# Shaping an antibody Fv against a Bradyrhizobium helix-turn-helix regulator

This site on a helix-turn-helix transcriptional regulator from Bradyrhizobium poses a mixed chemical problem. Several arginines surround a tyrosine, a few small nonpolar side chains and a glycine-containing loop, so a binder has to deal with charge, greasy surface and exposed backbone at once.

Target sequence: MIDGGALDDASVAALADRLGVSSRHLARLFERYVGASPQQVAKTRRVQRAKRLLDETTEPLAQIAYRAGFGSVRQFNAAFRELYGRSPSSIRHRLKVFA

Starting antibody Fv: VH: QVQLVQSGAEVKKPGASVKVSCKASGYTFTDHFLHWVRQAPGQGLEWVGWIEPDSGAHFYAQKFRGRVTMTRDTSISTAYMELSRLRSDDTAVYYCARLAIGDDPDDPGYWGRGTLVTVSS VL: QAVLTQPPSVSGAPGQRVTISCTGSSSNGGVSLFVHWYQQLPGTAPKLLIYGTSNRPSGVPDRFSGSKSGTSASLAITGLQAEDEADYYCQSHPTKSARGVFGGGTQLTVL

All structures and binding outcomes here are computed, and only experiments could confirm them. HC and LC mark the binder's heavy and light chains, each numbered sequentially, and residues without a chain label belong to the target.

## Threonine in place of HC Asp104, glutamate in place of LC Leu33

This variant is a far better predicted binder than the start. HC Asp104 hydrogen-bonds to Gln75, whereas threonine only grazes Asp8 and Gly69. LC position 33 moves from Asp8 to Gly4.

The pose shifts, adding hydrogen bonds from the HC Asp31 backbone to Gln75, between the HC Phe33 and Gly71 backbones, and from HC Glu52 to the Val73 backbone. This reseating may explain the gain, though neither change can be credited alone. Both carry forward as the running best.

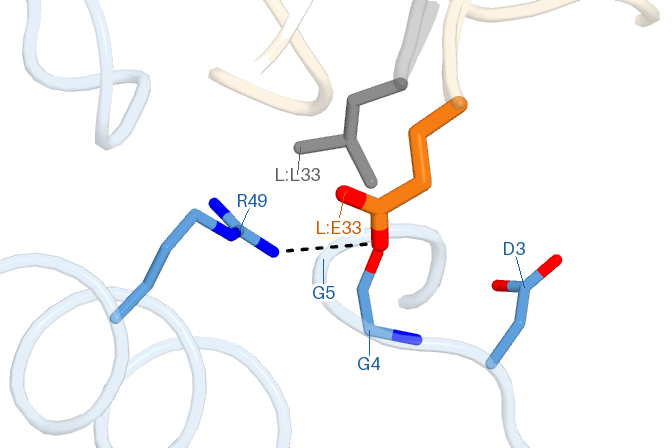
Glutamate (orange) in place of LC Leu33 (gray, overlaid on the new pose), with target Asp3, Gly4, Gly5 and Arg49 in blue. These views use one predicted model apiece and draw its polar contacts as dashes; a bond that most other predictions lack is treated as absent in the text.

## Isoleucine in place of LC Thr95

The change is predicted to be tolerated, with no real gain, and the running best stays. Either residue hydrogen-bonds to Arg67 through its backbone, which probably explains why the threonine hydroxyl is dispensable.

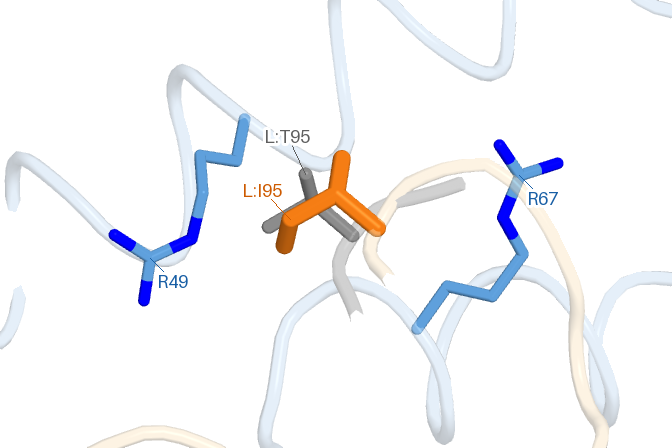
Isoleucine in place of LC Thr95, with target Arg49 and Arg67.

## Leucine in place of HC Asp31

This single change is predicted to be severely damaging and is dropped. HC Asp31 forms a salt bridge with Arg74, and its backbone hydrogen-bonds to Gln75. With leucine, the complex cannot be modelled reliably. Leucine has a similar branched shape but no charge, suggesting that the salt bridge is an anchor.

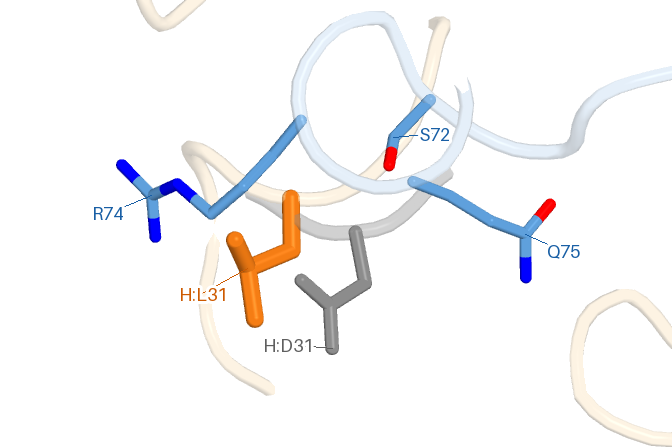
Leucine in place of HC Asp31, with target Ser72, Arg74 and Gln75.

## Leucine in place of HC Asp31, asparagine in place of HC Phe33, threonine in place of LC Phe34

Together these give a far poorer predicted binder, and none is kept. In the running best, HC Phe33 lies against Tyr66 and Gly71, while LC Phe34 skims Gly4 to Ala6. The variant has no trustworthy pose. Leucine at HC position 31 does that alone, so the cost of removing the two rings is unknown.

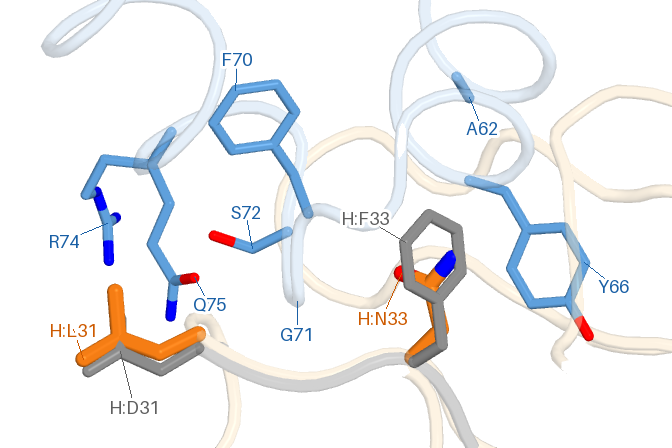
Asparagine in place of HC Phe33 and leucine in place of HC Asp31, overlaid on the earlier pose, with target Tyr66, Gly71 and Arg74.

## Asparagine in place of HC Gly102, aspartate in place of HC Thr104, tyrosine in place of LC Phe34

The combination is predicted to be advantageous and becomes the running best. HC Gly102 has no lasting contact, but asparagine hydrogen-bonds to the Gly69 backbone. The restored HC Asp104 has no steady partner, and LC Tyr34 brushes Ala42 and Arg46.

As the pose shifts, HC Ile101 gains Phe70 and the HC Asp31 backbone switches from Gln75 to Ser72, while HC Thr30 and HC Glu52 lose hydrogen bonds. An amide suits exposed loop backbone, making asparagine a plausible contributor, but its effect is not isolated.

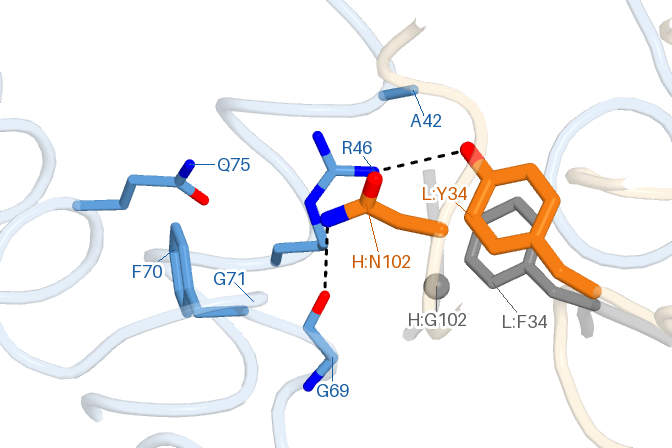
Tyrosine in place of LC Phe34 and asparagine in place of HC Gly102, with the old binder overlaid on the new pose beside target Ala42, Arg46 and Gly69.

## Histidine in place of LC Glu33, asparagine in place of LC Ala98

A poorer predicted binder results, so the pair is set aside. In the running best, LC Glu33 forms a salt bridge with Arg49. Histidine instead rests on Asp8 and Asp9, hydrogen-bonding to the Asp8 backbone. LC Asn98 gains a hydrogen bond to Gln63, but HC Phe59 loses its packing there and LC Thr95 loses its bond to Arg67. The new contacts apparently fail to repay these losses.

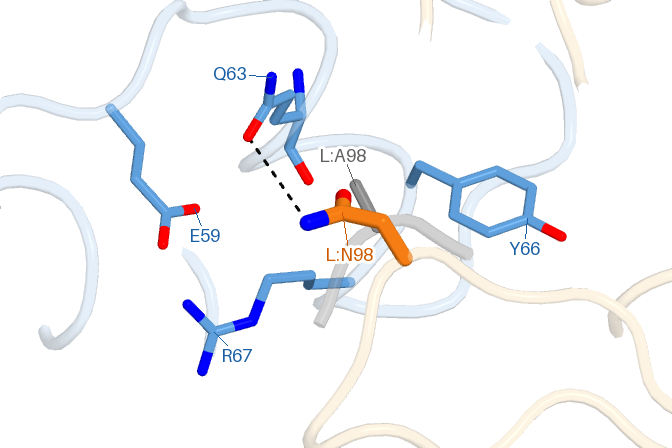
Asparagine in place of LC Ala98, with target Gln63, Tyr66 and Arg67.

## Leucine in place of HC Phe33, histidine in place of HC Ile101, phenylalanine in place of LC Ala98

These changes are predicted to be highly damaging and are discarded. HC Phe33 and HC Ile101 normally cover Tyr66 and the loop from Gly69 to Ser72, while LC Ala98 sits against Gln63. No dependable pose emerges for the variant. Disrupted packing around Tyr66 and crowding at Gln63 are both possible causes.

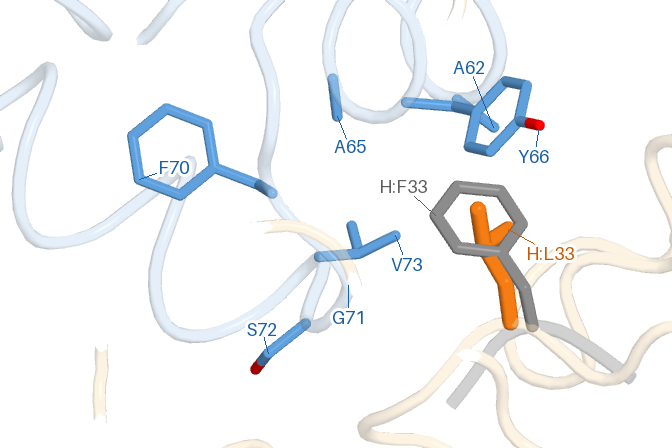
Leucine in place of HC Phe33, with target Tyr66, Gly71 and Ser72.

## Leucine in place of HC Asp107, methionine in place of LC His93

The variant is a poorer predicted binder, leaving the running best unchanged. HC position 107 stays at the fringe of Gly71 and Gln75. Methionine keeps the histidine's contact with Tyr66 and adds Arg67, and HC Asp54 gains a salt bridge to Arg74. These contacts do not explain the decline.

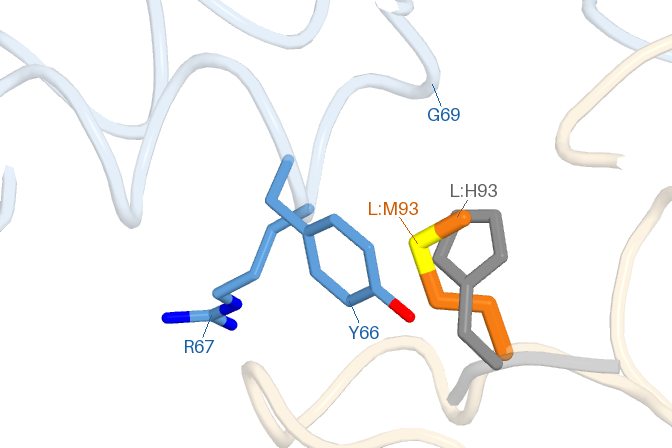
Methionine in place of LC His93, with target Tyr66, Arg67 and Gly69.

## Phenylalanine in place of HC His32, asparagine in place of HC Glu52, serine in place of HC Asp103

This set is predicted to be damaging and is not retained. HC Glu52 lies against Ala62 and Val73, whereas the shorter asparagine hardly reaches Val73. Serine removes a negative charge near Arg46, and HC position 32 stays in light contact with the loop. Lost packing or weaker charge complementarity could be responsible.

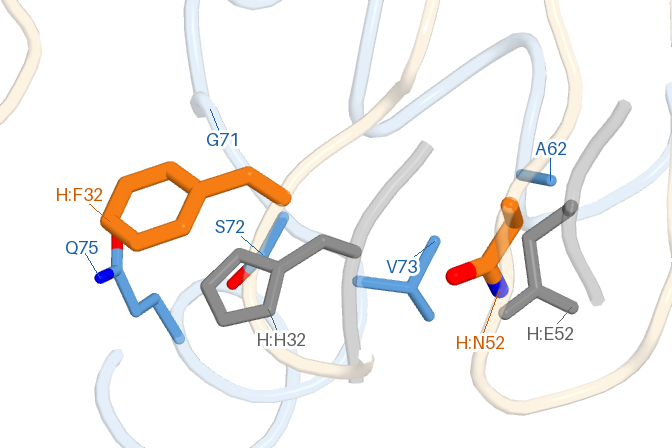
Phenylalanine in place of HC His32 and asparagine in place of HC Glu52, with target Ala62, Gly71, Ser72 and Val73.

## Phenylalanine in place of HC His32, threonine in place of HC His58

The pair is predicted to be tolerated but offers no advantage, so it is not adopted. Either ring at HC position 32 only grazes Gly71 and Ser72, and HC Thr58 adds a faint contact with Gln63. The previous variant's decline therefore more likely comes from HC position 52 or 103.

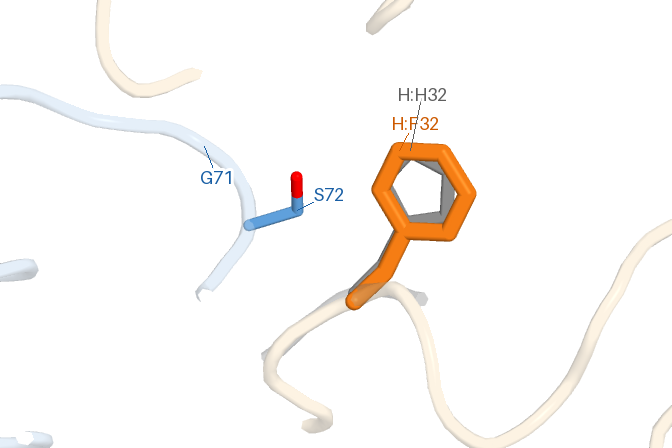
Phenylalanine in place of HC His32, with target Gly71 and Ser72.

## Leucine in place of each of HC His32, HC Phe59 and HC Ile101

The three leucines make a much poorer predicted binder and are dropped. HC position 32 remains peripheral, but HC Leu59 loses most of the ring's contact with Gln63. HC Leu101 keeps Tyr66 while giving up Gly69 and Phe70. Since leucine and isoleucine differ only in branching, shape may matter here as well as hydrophobicity.

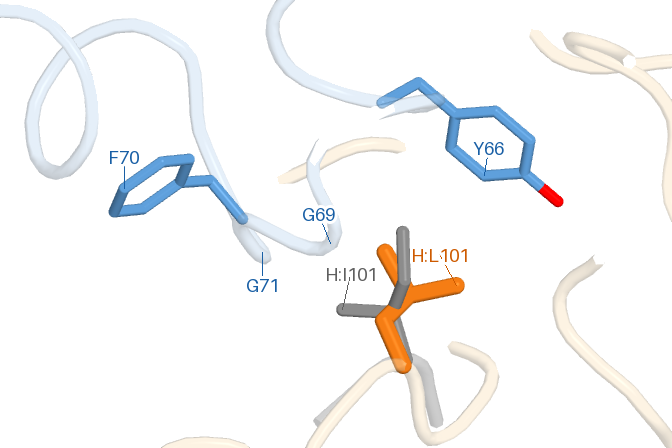
Leucine in place of HC Ile101, with target Tyr66, Gly69, Phe70 and Gly71.

## Glycine in place of HC Phe59, valine in place of LC Thr53, tyrosine in place of LC Arg99

This combination is predicted to be very damaging, and the running best stands. Glycine removes the packing on Gln63. LC Arg99 hydrogen-bonds to Tyr66 through its backbone, whereas tyrosine makes only a glancing contact. A substitute bond from the LC Gly100 backbone and new packing of LC Val53 on Ser11 seem insufficient to compensate.

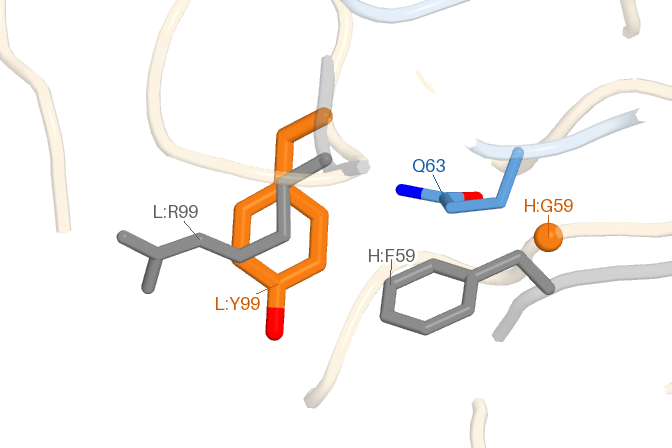
Tyrosine in place of LC Arg99 and glycine in place of HC Phe59, with target Gln63.

## Phenylalanine in place of HC His32, glycine in place of LC Arg99

The result is a poorer predicted binder, and neither change is kept. HC Phe32 again touches the loop lightly, while LC Gly99 loses the backbone hydrogen bond to Tyr66. Because the phenylalanine is tolerated in another variant, glycine is the likelier cause. The arginine side chain may help hold its own backbone in a bonding position.

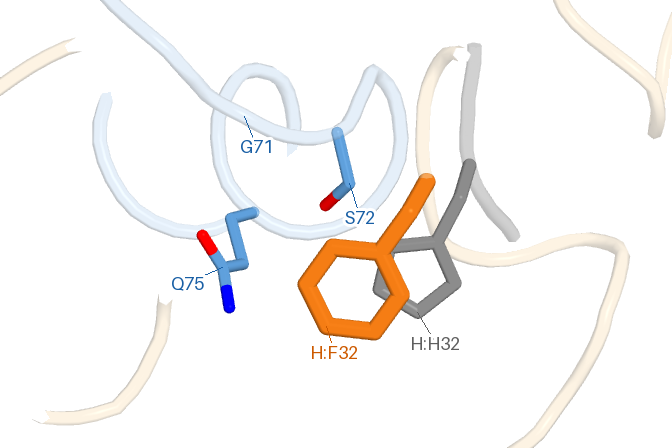
Phenylalanine in place of HC His32, with target Gly71, Ser72 and Gln75.

## Glycine in place of LC Ser54

Predicted binding is essentially unchanged, and the running best keeps its serine. That serine has no regular target partner, and glycine merely skims Ser11 and Ala13, consistent with a position at the edge of the interface.

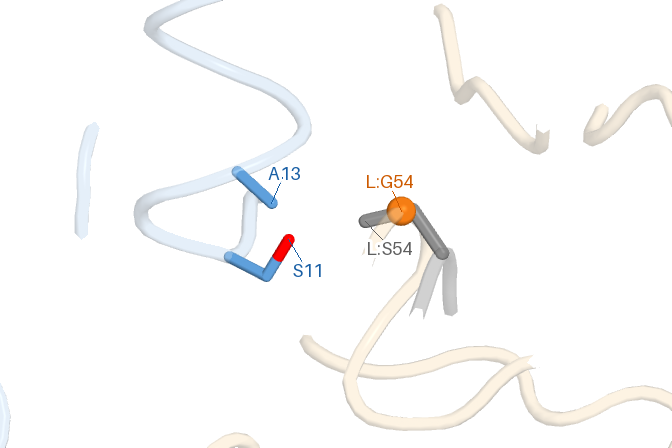
Glycine in place of LC Ser54, with target Ser11 and Ala13.

## Leucine in place of HC Glu52

This change is predicted to be advantageous and joins the running best. Glutamate lies against Ala62 and Val73, neither of which can balance its charge. Leucine contacts only Val73, but probably suits this nonpolar patch because it costs less to remove from water.

Nearby, HC Asp31 trades its backbone bond to Ser72 for one with the Val73 backbone. HC His32 now hydrogen-bonds to the Gly71 backbone and HC Ile101 reaches Gly71, although HC Phe33 loses Ser72.

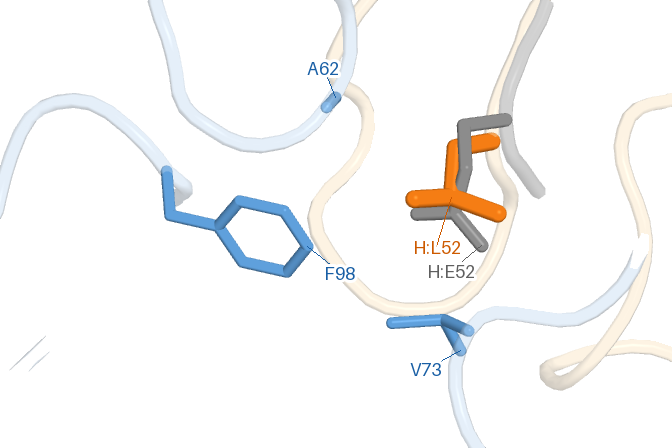
Leucine in place of HC Glu52, with target Ala62, Val73 and Phe98.

## Phenylalanine in place of LC Gly100

Adding this ring gives a poorer predicted binder, so glycine stays. Phenylalanine presses against Tyr66, which glycine hardly touches, but HC Ile101 loses Gly71. Extra bulk beside an already well-surrounded tyrosine may disturb its neighbors.

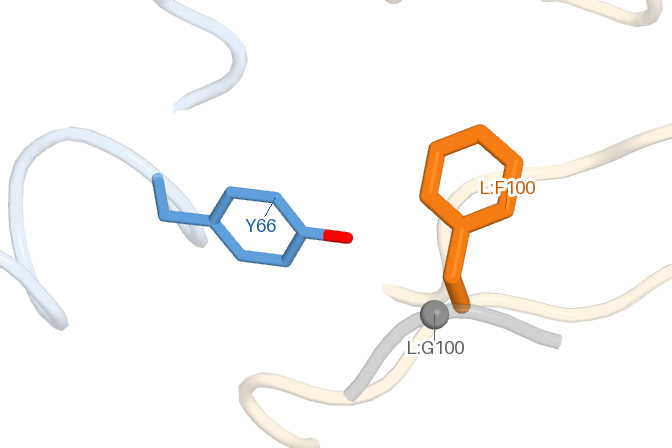
Phenylalanine in place of LC Gly100, with target Tyr66.

## The overall best design

The variant with leucine in place of HC Glu52 is the overall best, and a far better predicted binder than the start. It also carries HC Asn102, LC Glu33 and LC Tyr34.

Final sequence: VH: QVQLVQSGAEVKKPGASVKVSCKASGYTFTDHFLHWVRQAPGQGLEWVGWILPDSGAHFYAQKFRGRVTMTRDTSISTAYMELSRLRSDDTAVYYCARLAINDDPDDPGYWGRGTLVTVSS VL: QAVLTQPPSVSGAPGQRVTISCTGSSSNGGVSEYVHWYQQLPGTAPKLLIYGTSNRPSGVPDRFSGSKSGTSASLAITGLQAEDEADYYCQSHPTKSARGVFGGGTQLTVL

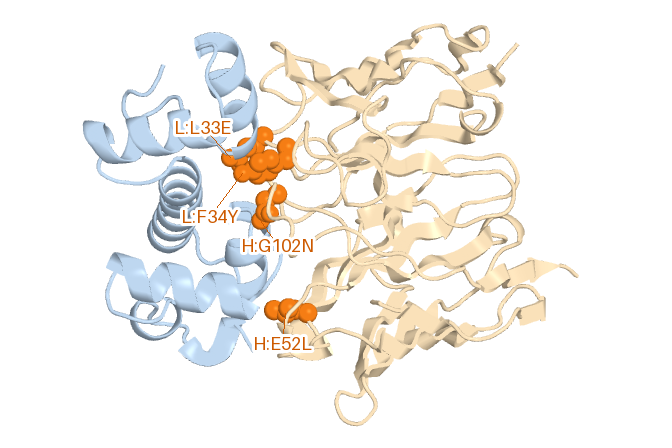
The final complex, with the target in pale blue, the binder in pale orange and side chains that differ from the start as orange spheres.

## What this target wants from a binder

The predictions favor a fitted, largely aromatic enclosure for Tyr66, built from HC Phe33, HC His35, HC Trp50, HC Ile101 and LC His93, with a backbone hydrogen bond from LC Arg99. Beside it, they favor a ring at HC position 59 and a small residue at LC position 98 against Gln63, although that evidence comes from combined changes.

The clearest preferences, each resting on a single change, are an acid at HC position 31 for Arg74 and a nonpolar side chain at HC position 52 for Val73. The best model also pairs an acid at LC position 33 with Arg49 and offers the Gly69 backbone an amide at HC position 102.

The predictions argue against removing those salt bridges, treating hydrophobic residues as interchangeable, or adding bulk at LC Gly100. On this site, a new contact often fails to improve predicted binding when an established one is lost along the way.